The target is an ester cyclase from Flavobacteriales.

Target sequence: MKNIYVILFSLLLLSCGGNTAEKKLIDANAQLEKDLEMYQNVWNTFLIDGDTSTVNSDNFTEDVVVVTDQGDVVGIEAVKNHYLNYLNGFSEIEWKIIDAFGQGNRLVKHWNFKGKHTGDFFGIPATGNYLDLSGTTMITMKDGKIAKEHDFFDMKSMLDQLLNSDGDVVIDEYQAVN

Starting minibinder sequence: MSYSEEEIEEVIEEVREMLERGASSEEYRERMKERFGVDEGILYLLLSLYPKVDSPESREEFLRKFRRLLELLR

Folding the sequences together gives this model.
């Protein structure tokens, strides 16, 4: 039956209980679209433009959390300072959100970050080495604001790229020239 | 946060011993906090790798990275 989809779809639309459920679904999808747009704008502005003003109480909950392996980073200012490590630690930044999608109040982004390590990064002095790091972030939204982020990426690969560009001699000479 | 060659060797051998006896991530964290003082950024990076050490090969790889980090901070 080539028209099964039309019949089943029509029967769904005739459901007497569907008006309130349909409106809730439409509202949830509209909110998800807004959340995805705002979320991507926040981090594209931060990392592409170097504009930190998007990390604020209009876009983030006051008690926003970034989950890390070593504990939570809590609050808007602490979260801004955490991500400032990327903006301050690197020059020639190329930031890309490869894909972003979600369901309900949960978002996922798949991203790539490239840069030259020319400043302090989480206590590591500039090495002059290049970073090419990909990862995924799980996000929780609350009332149109970012409430939680959990970044997943290969920490071993990151440190290998920052600390080892084919041997200790290169690292020692770079430090000595400074 | 400057380290002499002697301090680096002492720390590397201490961490090698901790890894060989299977010291917990919490014991490693407390001990490295004593050595680094207040530098939570360095602890953040290292504590992501410490619990993944599960073989003599991964131990020596971890120690090589840790040594390079300490030498960079000299």
């Amino acid at each position: 039956m080539k028209n099964i989809y039309v019949i089943l779809f029509s029967l769904l639309l005739l459901s007497c209980g569907g008006n309130t459920a349909e409106k809730k679904l439409i509202d949830a999808n509209a909110q998800l679209e807004k959340d995805l747009e705002m979320y991507q704008n926040v981090w594209n502005t931060f990392l592409i433009d170097g504009d930190t003003s998007t990390v604020n109480s209009d876009n983030f909950t006051e008690d926003v959390v970034v989950v890390t392996d070593q504990g939570d980073v809590v609050g808007i200012e602490a979260v801004k300072n955490h991500y400032l490590n990327y903006l301050n630690g690197f020059s020639e930044i190329e930031w890309k959100i490869i894909d972003a999608f979600g369901q309900g109040n949960r978002l996922v982004k798949h991203w790539n970050f490239k840069g030259k390590h020319t400043g302090d990064f989480f206590g590591i002095p500039a090495t002059g080495n290049y970073l090419d790091l990909s990862g995924t972030t799980m996000i929780t939204m609350k009332d149109g604001k970012i409430a939680k982020e959990h970044d997943f990426f290969d920490m071993k690969s990151m440190l290998d790229q920052l600390l080892n560009s084919d041997g200790d001699v290169v690292i020692d000479e770079y430090q000595a020239v400074n | 946060m400057s380290y002499s060659e002697e301090e680096i060797e002492e720390v590397i051998e201490e961490v090698r011993e901790m890894l060989e006896r299977g010291a917990s991530s919490e014991e490693y964290r407390e001990r490295m906090k004593e050595r680094f003082g207040v530098d939570e950024g360095i602890l953040y990076l290292l504590l992501s790798l410490y619990p993944k050490v599960d073989s003599p090969e991964s131990r020596e790889e971890f120690l090589r990275k840790f040594r390079r980090l300490l030498e960079l901070l000299r």

All structures and binding effects described here are predicted by computation, and none is an experimental finding.

If the binder's serine 48 is changed to methionine, the mutant should come out behind the parent, which is the starting design. Ser48, in helix 3, rests against the target's Met155. The mutant cannot be placed reliably on the target, but one plausible reading is that this site has too little room for a long side chain.

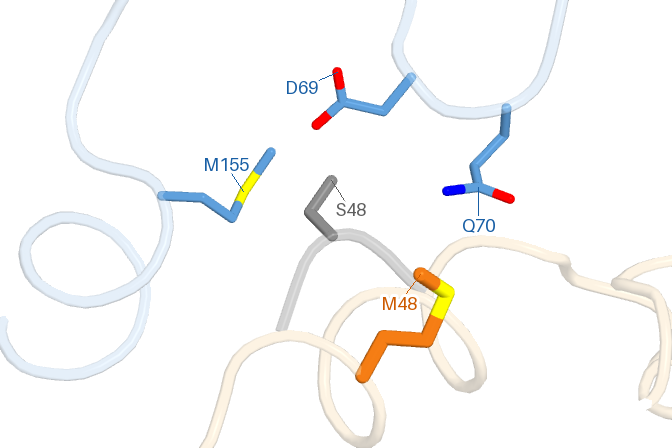
Serine 48 to methionine, overlaid on the parent's pose near the target's Asp69, Gln70 and Met155, with the old side chain gray, the new one orange and target residues blue. Each close-up shows one of several predicted models, with close polar atoms joined by dashes; a bond that most other predictions lack is treated as absent in the text.

Engineered into the parent, the leucine 72 to histidine mutation greatly loosens predicted binding. Leu72, in helix 4, lies against Pro125 and Thr127 in a target loop. No dependable binding mode emerges with histidine, whose flat, polar ring is probably a poor substitute for an aliphatic surface.

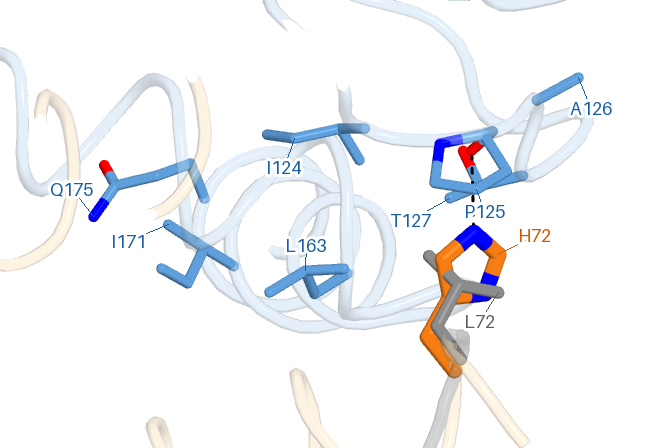
Leucine 72 to histidine, with target residues including Pro125, Thr127 and Leu163.

Here leucine 47 to isoleucine lowers predicted binding. Leu47 of helix 3 leans on the target's Gln70, and the mutant's position is uncertain. Because the two side chains are isomers, the cost may lie in branching next to the backbone, which alters the contact surface and suits a helix less well.

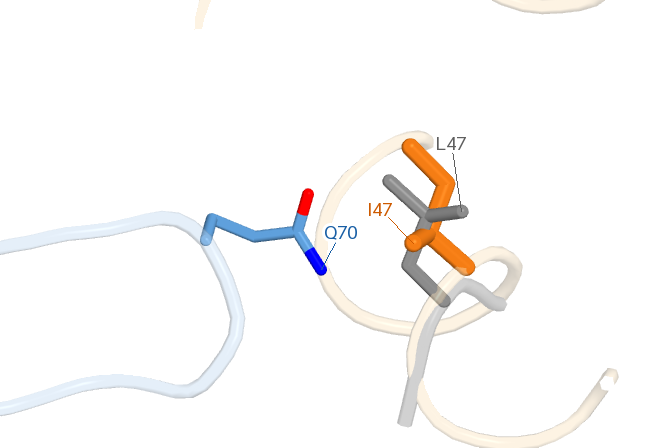
Leucine 47 to isoleucine, beside the target's Gln70.

If the binder takes on leucine 49 to methionine, its engagement with the target will likely be impaired. From helix 3, Leu49 meets Met155, Lys156 and Leu159 on a target helix. Methionine keeps the nonpolar character but yields no settled complex, suggesting that leucine's compact, branched shape also matters.

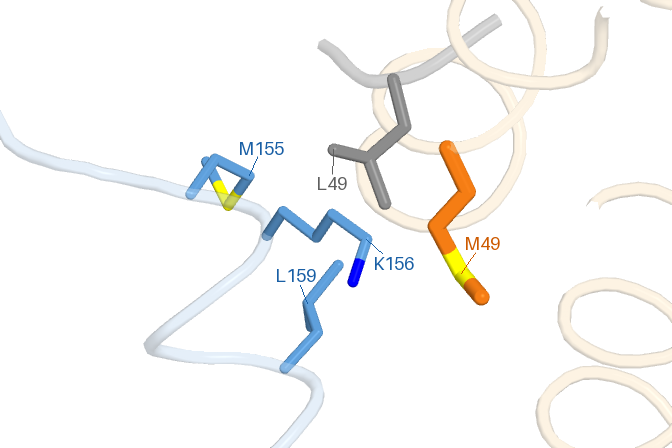
Leucine 49 to methionine, with the target's Met155, Lys156 and Leu159.

A mutant combining glutamate 61 to lysine with leucine 69 to methionine should fall behind the parent. In helix 4, Glu61 only grazes the target's Lys156, while Leu69 sits against the target's Ile124. The mutant's orientation is unresolved. Either a positive charge near the target lysine or a reshaped hydrophobic contact could be responsible.

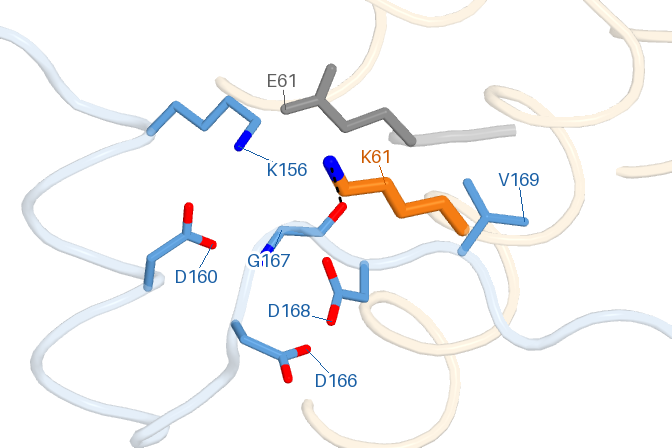
Glutamate 61 to lysine, with target residues including Lys156, Asp160 and Asp166.

Introduced together, leucine 47 to valine and leucine 72 to glutamate sharply loosen modelled binding. The binder's contacts with Gln70 and with Pro125 and Thr127 are both at stake, and no trustworthy complex results. Valine has less reach than leucine, and glutamate brings charge to a site that was nonpolar, but their effects cannot be separated.

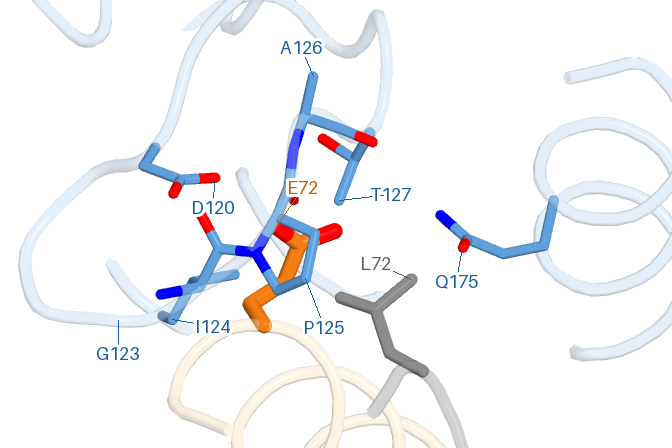
Leucine 72 to glutamate, overlaid on the parent's pose near the target's Ile124, Pro125 and Thr127.

Here lysine 65 to isoleucine raises predicted binding substantially. Lys65, in helix 4, forms a salt bridge with the target's Asp160 but also lies close to the like charge of the target's Lys156. Isoleucine gives up both interactions and nestles against Lys156, Leu159 and Asp160, so nonpolar packing appears to be worth more here than the ion pair.

Elsewhere, the binder's Lys52 gains a salt bridge to the target's Asp69, and its Leu69 reaches the target's Leu163, although its Arg64 now approaches the positive Lys156. This mutant becomes the parent.

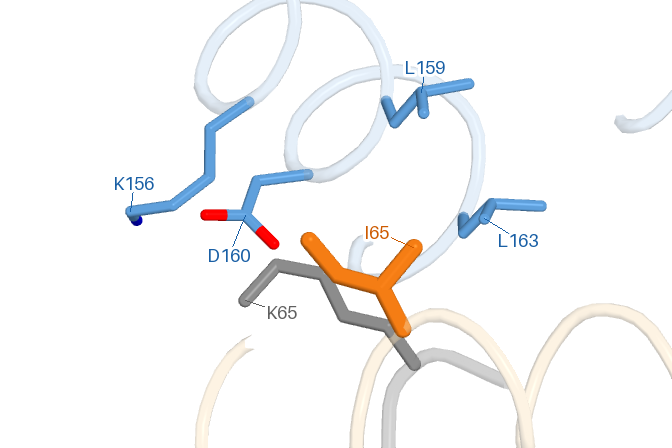
Lysine 65 to isoleucine, with the target's Lys156, Leu159, Asp160 and Leu163.

If the binder takes on isoleucine 65 to valine and leucine 72 to phenylalanine, its engagement will likely be severely impaired. No convincing arrangement of the complex is found. Valine may underfill the site beside the target's Leu159, or phenylalanine may be too bulky beside Pro125 and Thr127, or both.

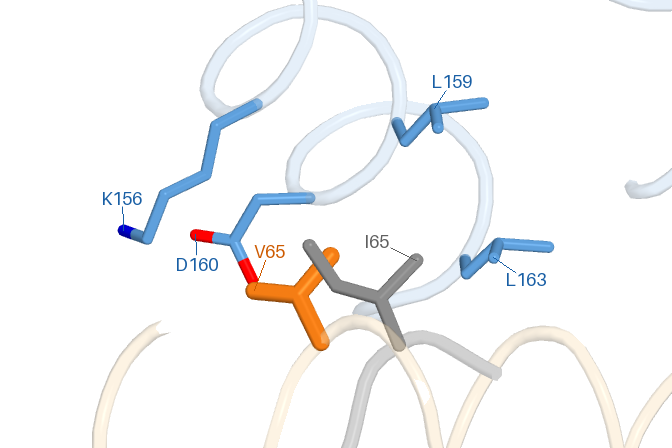
Isoleucine 65 to valine, with the target's Lys156, Leu159, Asp160 and Leu163.

With glycine 41 changed to methionine, the mutant should come out far behind the parent. Gly41, in helix 3, makes only glancing contact with the target's Phe122, and the mutant has no well-defined placement. Glycine's value may be that it lets the helix approach this target loop, where a side chain would get in the way.

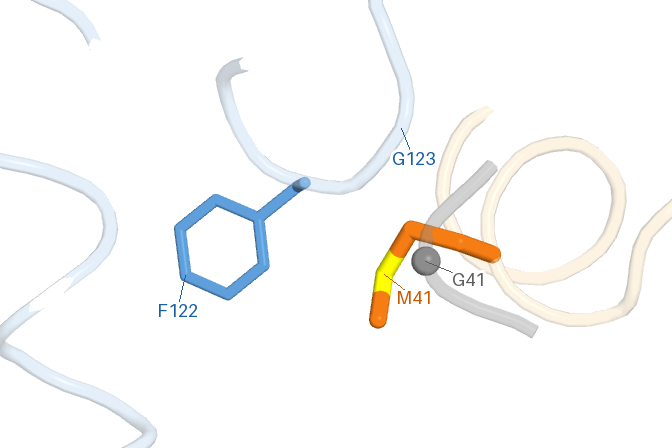
Glycine 41 to methionine, near the target's Phe122 and Gly123.

Engineered into the parent, tyrosine 44 to histidine greatly weakens predicted binding. Tyr44 of helix 3 lies among the target's Thr68, Gln70, His82 and Phe122, and its backbone hydrogen-bonds to Gln70. Histidine keeps that bond and adds another to Gln70, but loses His82 and Phe122. The salt bridge from the binder's Lys52 to the target's Asp69 also disappears. An extra hydrogen bond apparently cannot replace the packing of a larger, less polar ring.

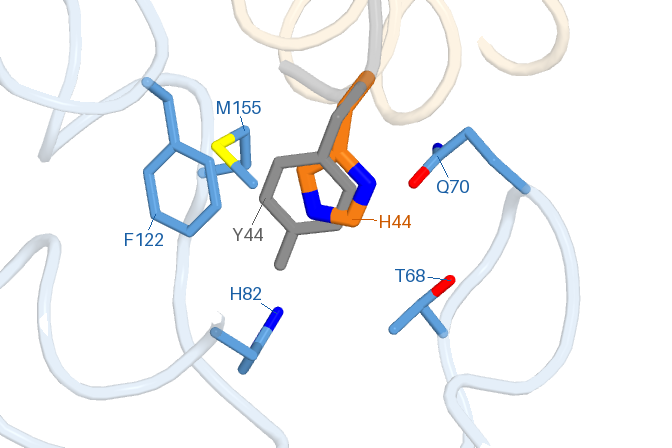
Tyrosine 44 to histidine, with the target's Thr68, Gln70, His82, Phe122 and Met155.

Here aspartate 39 to serine, paired with leucine 49 to arginine, lowers predicted binding steeply. Asp39, in a binder loop, just brushes the target's Phe122 and Gly123, whereas Leu49 sits against Met155, Lys156 and Leu159. The mutant's binding mode is indeterminate. Arginine is the likelier cause, since it brings positive charge to a largely nonpolar patch next to a lysine, but this pair does not isolate it.

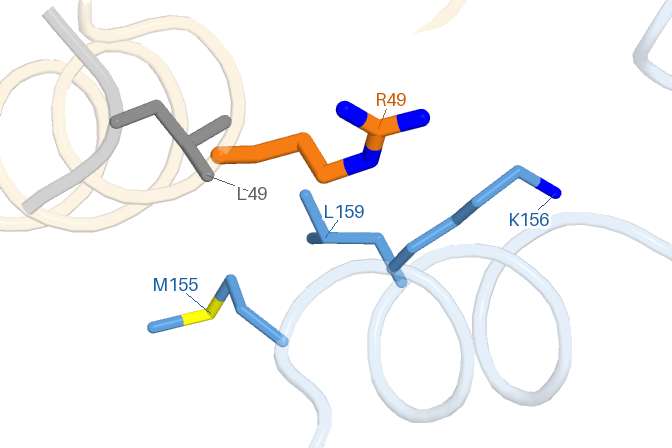
Leucine 49 to arginine, with the target's Met155, Lys156 and Leu159.

If the binder takes on aspartate 39 to proline, its engagement will likely be enhanced. Proline makes no lasting contact with the target, so the benefit is presumably indirect, perhaps a stiffer loop leading into helix 3. The binder's Ile42 gains contact with the target's Ile124, and its Ser48 trades a hydrogen bond to Gln70 for one to Asp69. Its Leu72 shifts from the target's Pro125 to Leu163, and its Leu49 loses touch with Leu159. This mutant is the new parent.

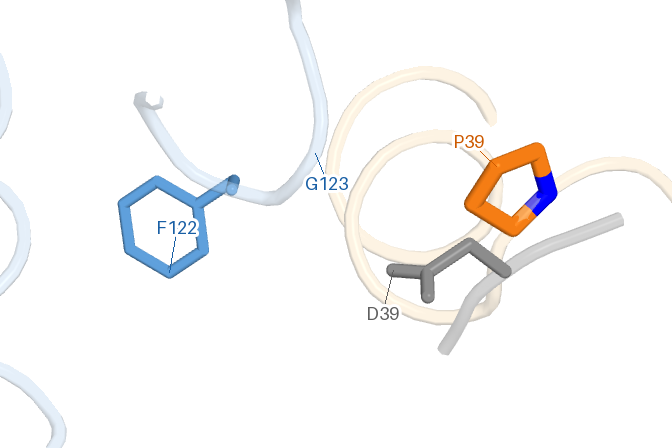
Aspartate 39 to proline, near the target's Phe122 and Gly123.

A mutant carrying leucine 45 to arginine and leucine 73 to glutamine should trail the parent by a wide margin. Leu45 of helix 3 contacts the target's Phe122, Ile124 and Met155. Arginine trades Ile124 for Leu159 and carries a charge into this hydrophobic cluster. In helix 4, Gln73 retains leucine's contact with the target's Pro125 and adds a hydrogen bond to the backbone of Gly123.

The binder's Leu72 regains Pro125, but its Ile42 loses both a backbone-to-backbone hydrogen bond with the target's Phe122 and its packing against Gly123 and Ile124. Burying a charge could explain this disruption, though glutamine may contribute.

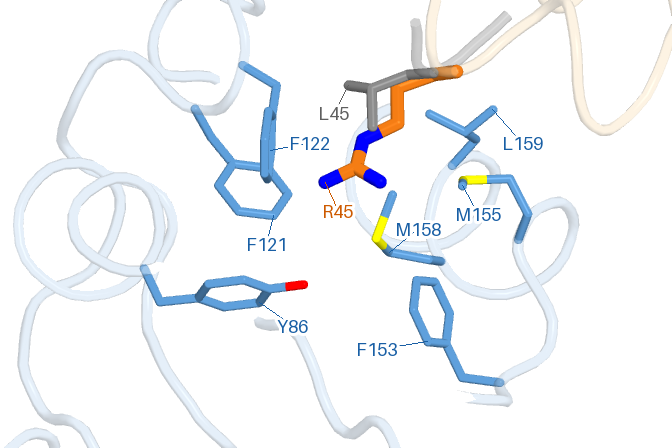
Leucine 45 to arginine, with target residues including Phe122, Met155, Met158 and Leu159.

Introduced together, glycine 41 to asparagine and isoleucine 65 to methionine markedly loosen modelled binding. Asn41 only skims the target's Phe122 and Gly123, while Met65 keeps Leu159 and exchanges Lys156 for Asp160. The binder's Leu72 recovers Pro125, but its Ile42 loses the backbone bond to Phe122 and its Tyr44 leaves Thr68 and His82. These losses would fit a side chain at position 41 displacing helix 3, without ruling out a role for methionine.

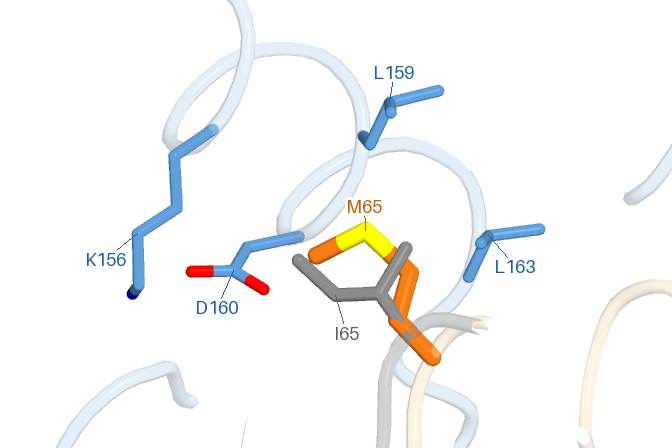
Isoleucine 65 to methionine, with the target's Lys156, Leu159, Asp160 and Leu163.

Here leucine 69 to alanine lowers predicted binding drastically. The binder's Leu69 spans Ile124 on the target loop and Leu163 on the target helix. Alanine scarcely reaches Leu163, and the binder's Ile42 also loses Ile124. The mutation probably leaves a cavity in the hydrophobic cluster.

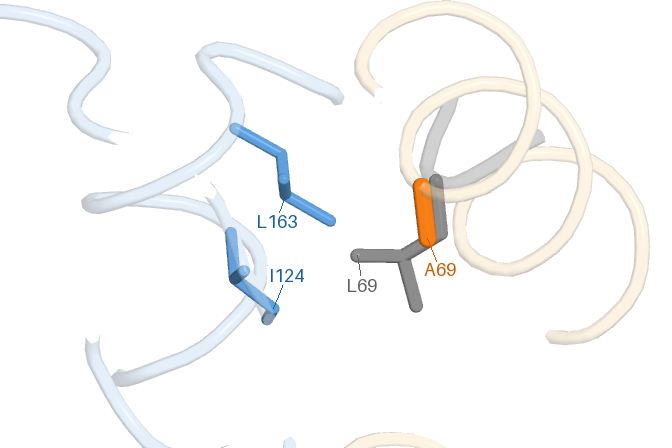
Leucine 69 to alanine, with the target's Ile124 and Leu163.

If the binder takes on leucine 72 to alanine, its engagement will likely be reduced. Leu72 rests on the target's Thr127 and Leu163, whereas alanine makes only faint contact with Pro125 and Leu163. The binder's Arg64 gains a hydrogen bond to the backbone of the target's Ser165, and its Arg68 settles against the same residue. These additions may explain why the loss is milder than at position 69.

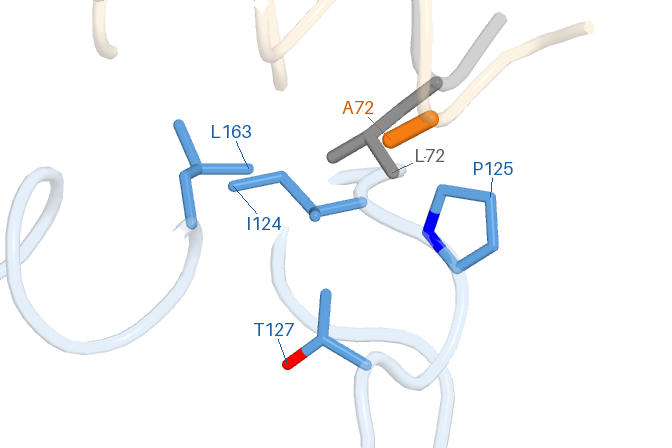
Leucine 72 to alanine, with the target's Ile124, Pro125, Thr127 and Leu163.

With isoleucine 42 to valine and tyrosine 44 to phenylalanine, the mutant should come out ahead of the parent. In helix 3, Val42 keeps the backbone bond to the target's Phe122 and the contact with Gly123, but no longer reaches Ile124. Phe44 retains all of tyrosine's packing partners, and its backbone hydrogen bond to the target's Gln70, absent in the parent, is restored. The hydroxyl therefore seems dispensable, although the gain cannot be assigned to either mutation alone. Both are kept.

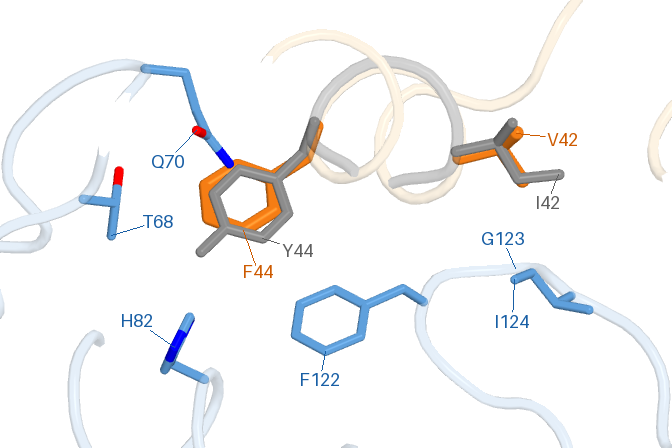
Tyrosine 44 to phenylalanine and isoleucine 42 to valine, with the target's Thr68, Gln70, His82, Phe122, Gly123 and Ile124.

This mutant, carrying Pro39, Val42, Phe44 and Ile65, is the best design overall. Its interface is modelled with confidence, and it is predicted to bind far better than the starting design.

Final sequence: MSYSEEEIEEVIEEVREMLERGASSEEYRERMKERFGVPEGVLFLLLSLYPKVDSPESREEFLRIFRRLLELLR

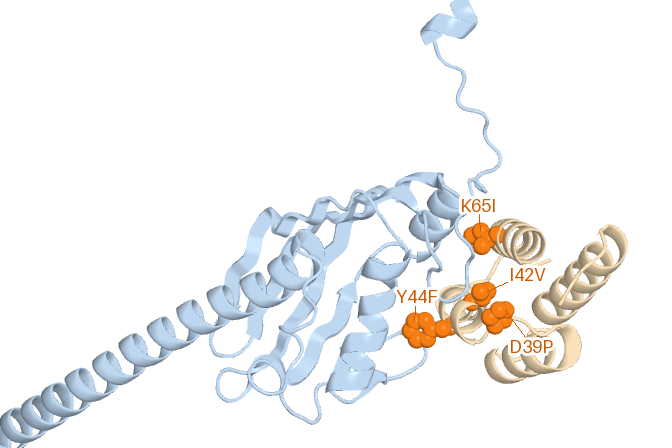
The final complex, with the target pale blue, the binder pale orange and the side chains that differ from the start shown as orange spheres.

The predictions favor a binder whose helices 3 and 4 cover the hydrophobic surface formed by the target's Phe122, Ile124 and Pro125 and its helical Met155, Leu159 and Leu163. Leucines at binder positions 45, 49, 69, 72 and 73 provide much of that cover, and isoleucine serves better than lysine at 65, even at the price of a salt bridge. Position 44 favors a large, mostly nonpolar aromatic ring between the target's His82 and Phe122, and position 47 a leucine against Gln70.

Around this core, the models prefer glycine at binder position 41, a backbone hydrogen bond from position 42 to the target's Phe122, and proline at 39. A small serine at 48 and a lysine at 52 engage the target's Asp69, while the binder's Arg64 pairs with Asp160.

The predictions argue against adding bulk at 41 or 48, trimming the leucines at 69 or 72, and putting histidine at 44 or 72. Charges at 45, 49 or 72 also look unfavorable, though they appear only in double mutants. Even conservative replacements at 47 and 49 lower predicted binding, which suggests that this target selects for side-chain shape as well as hydrophobicity.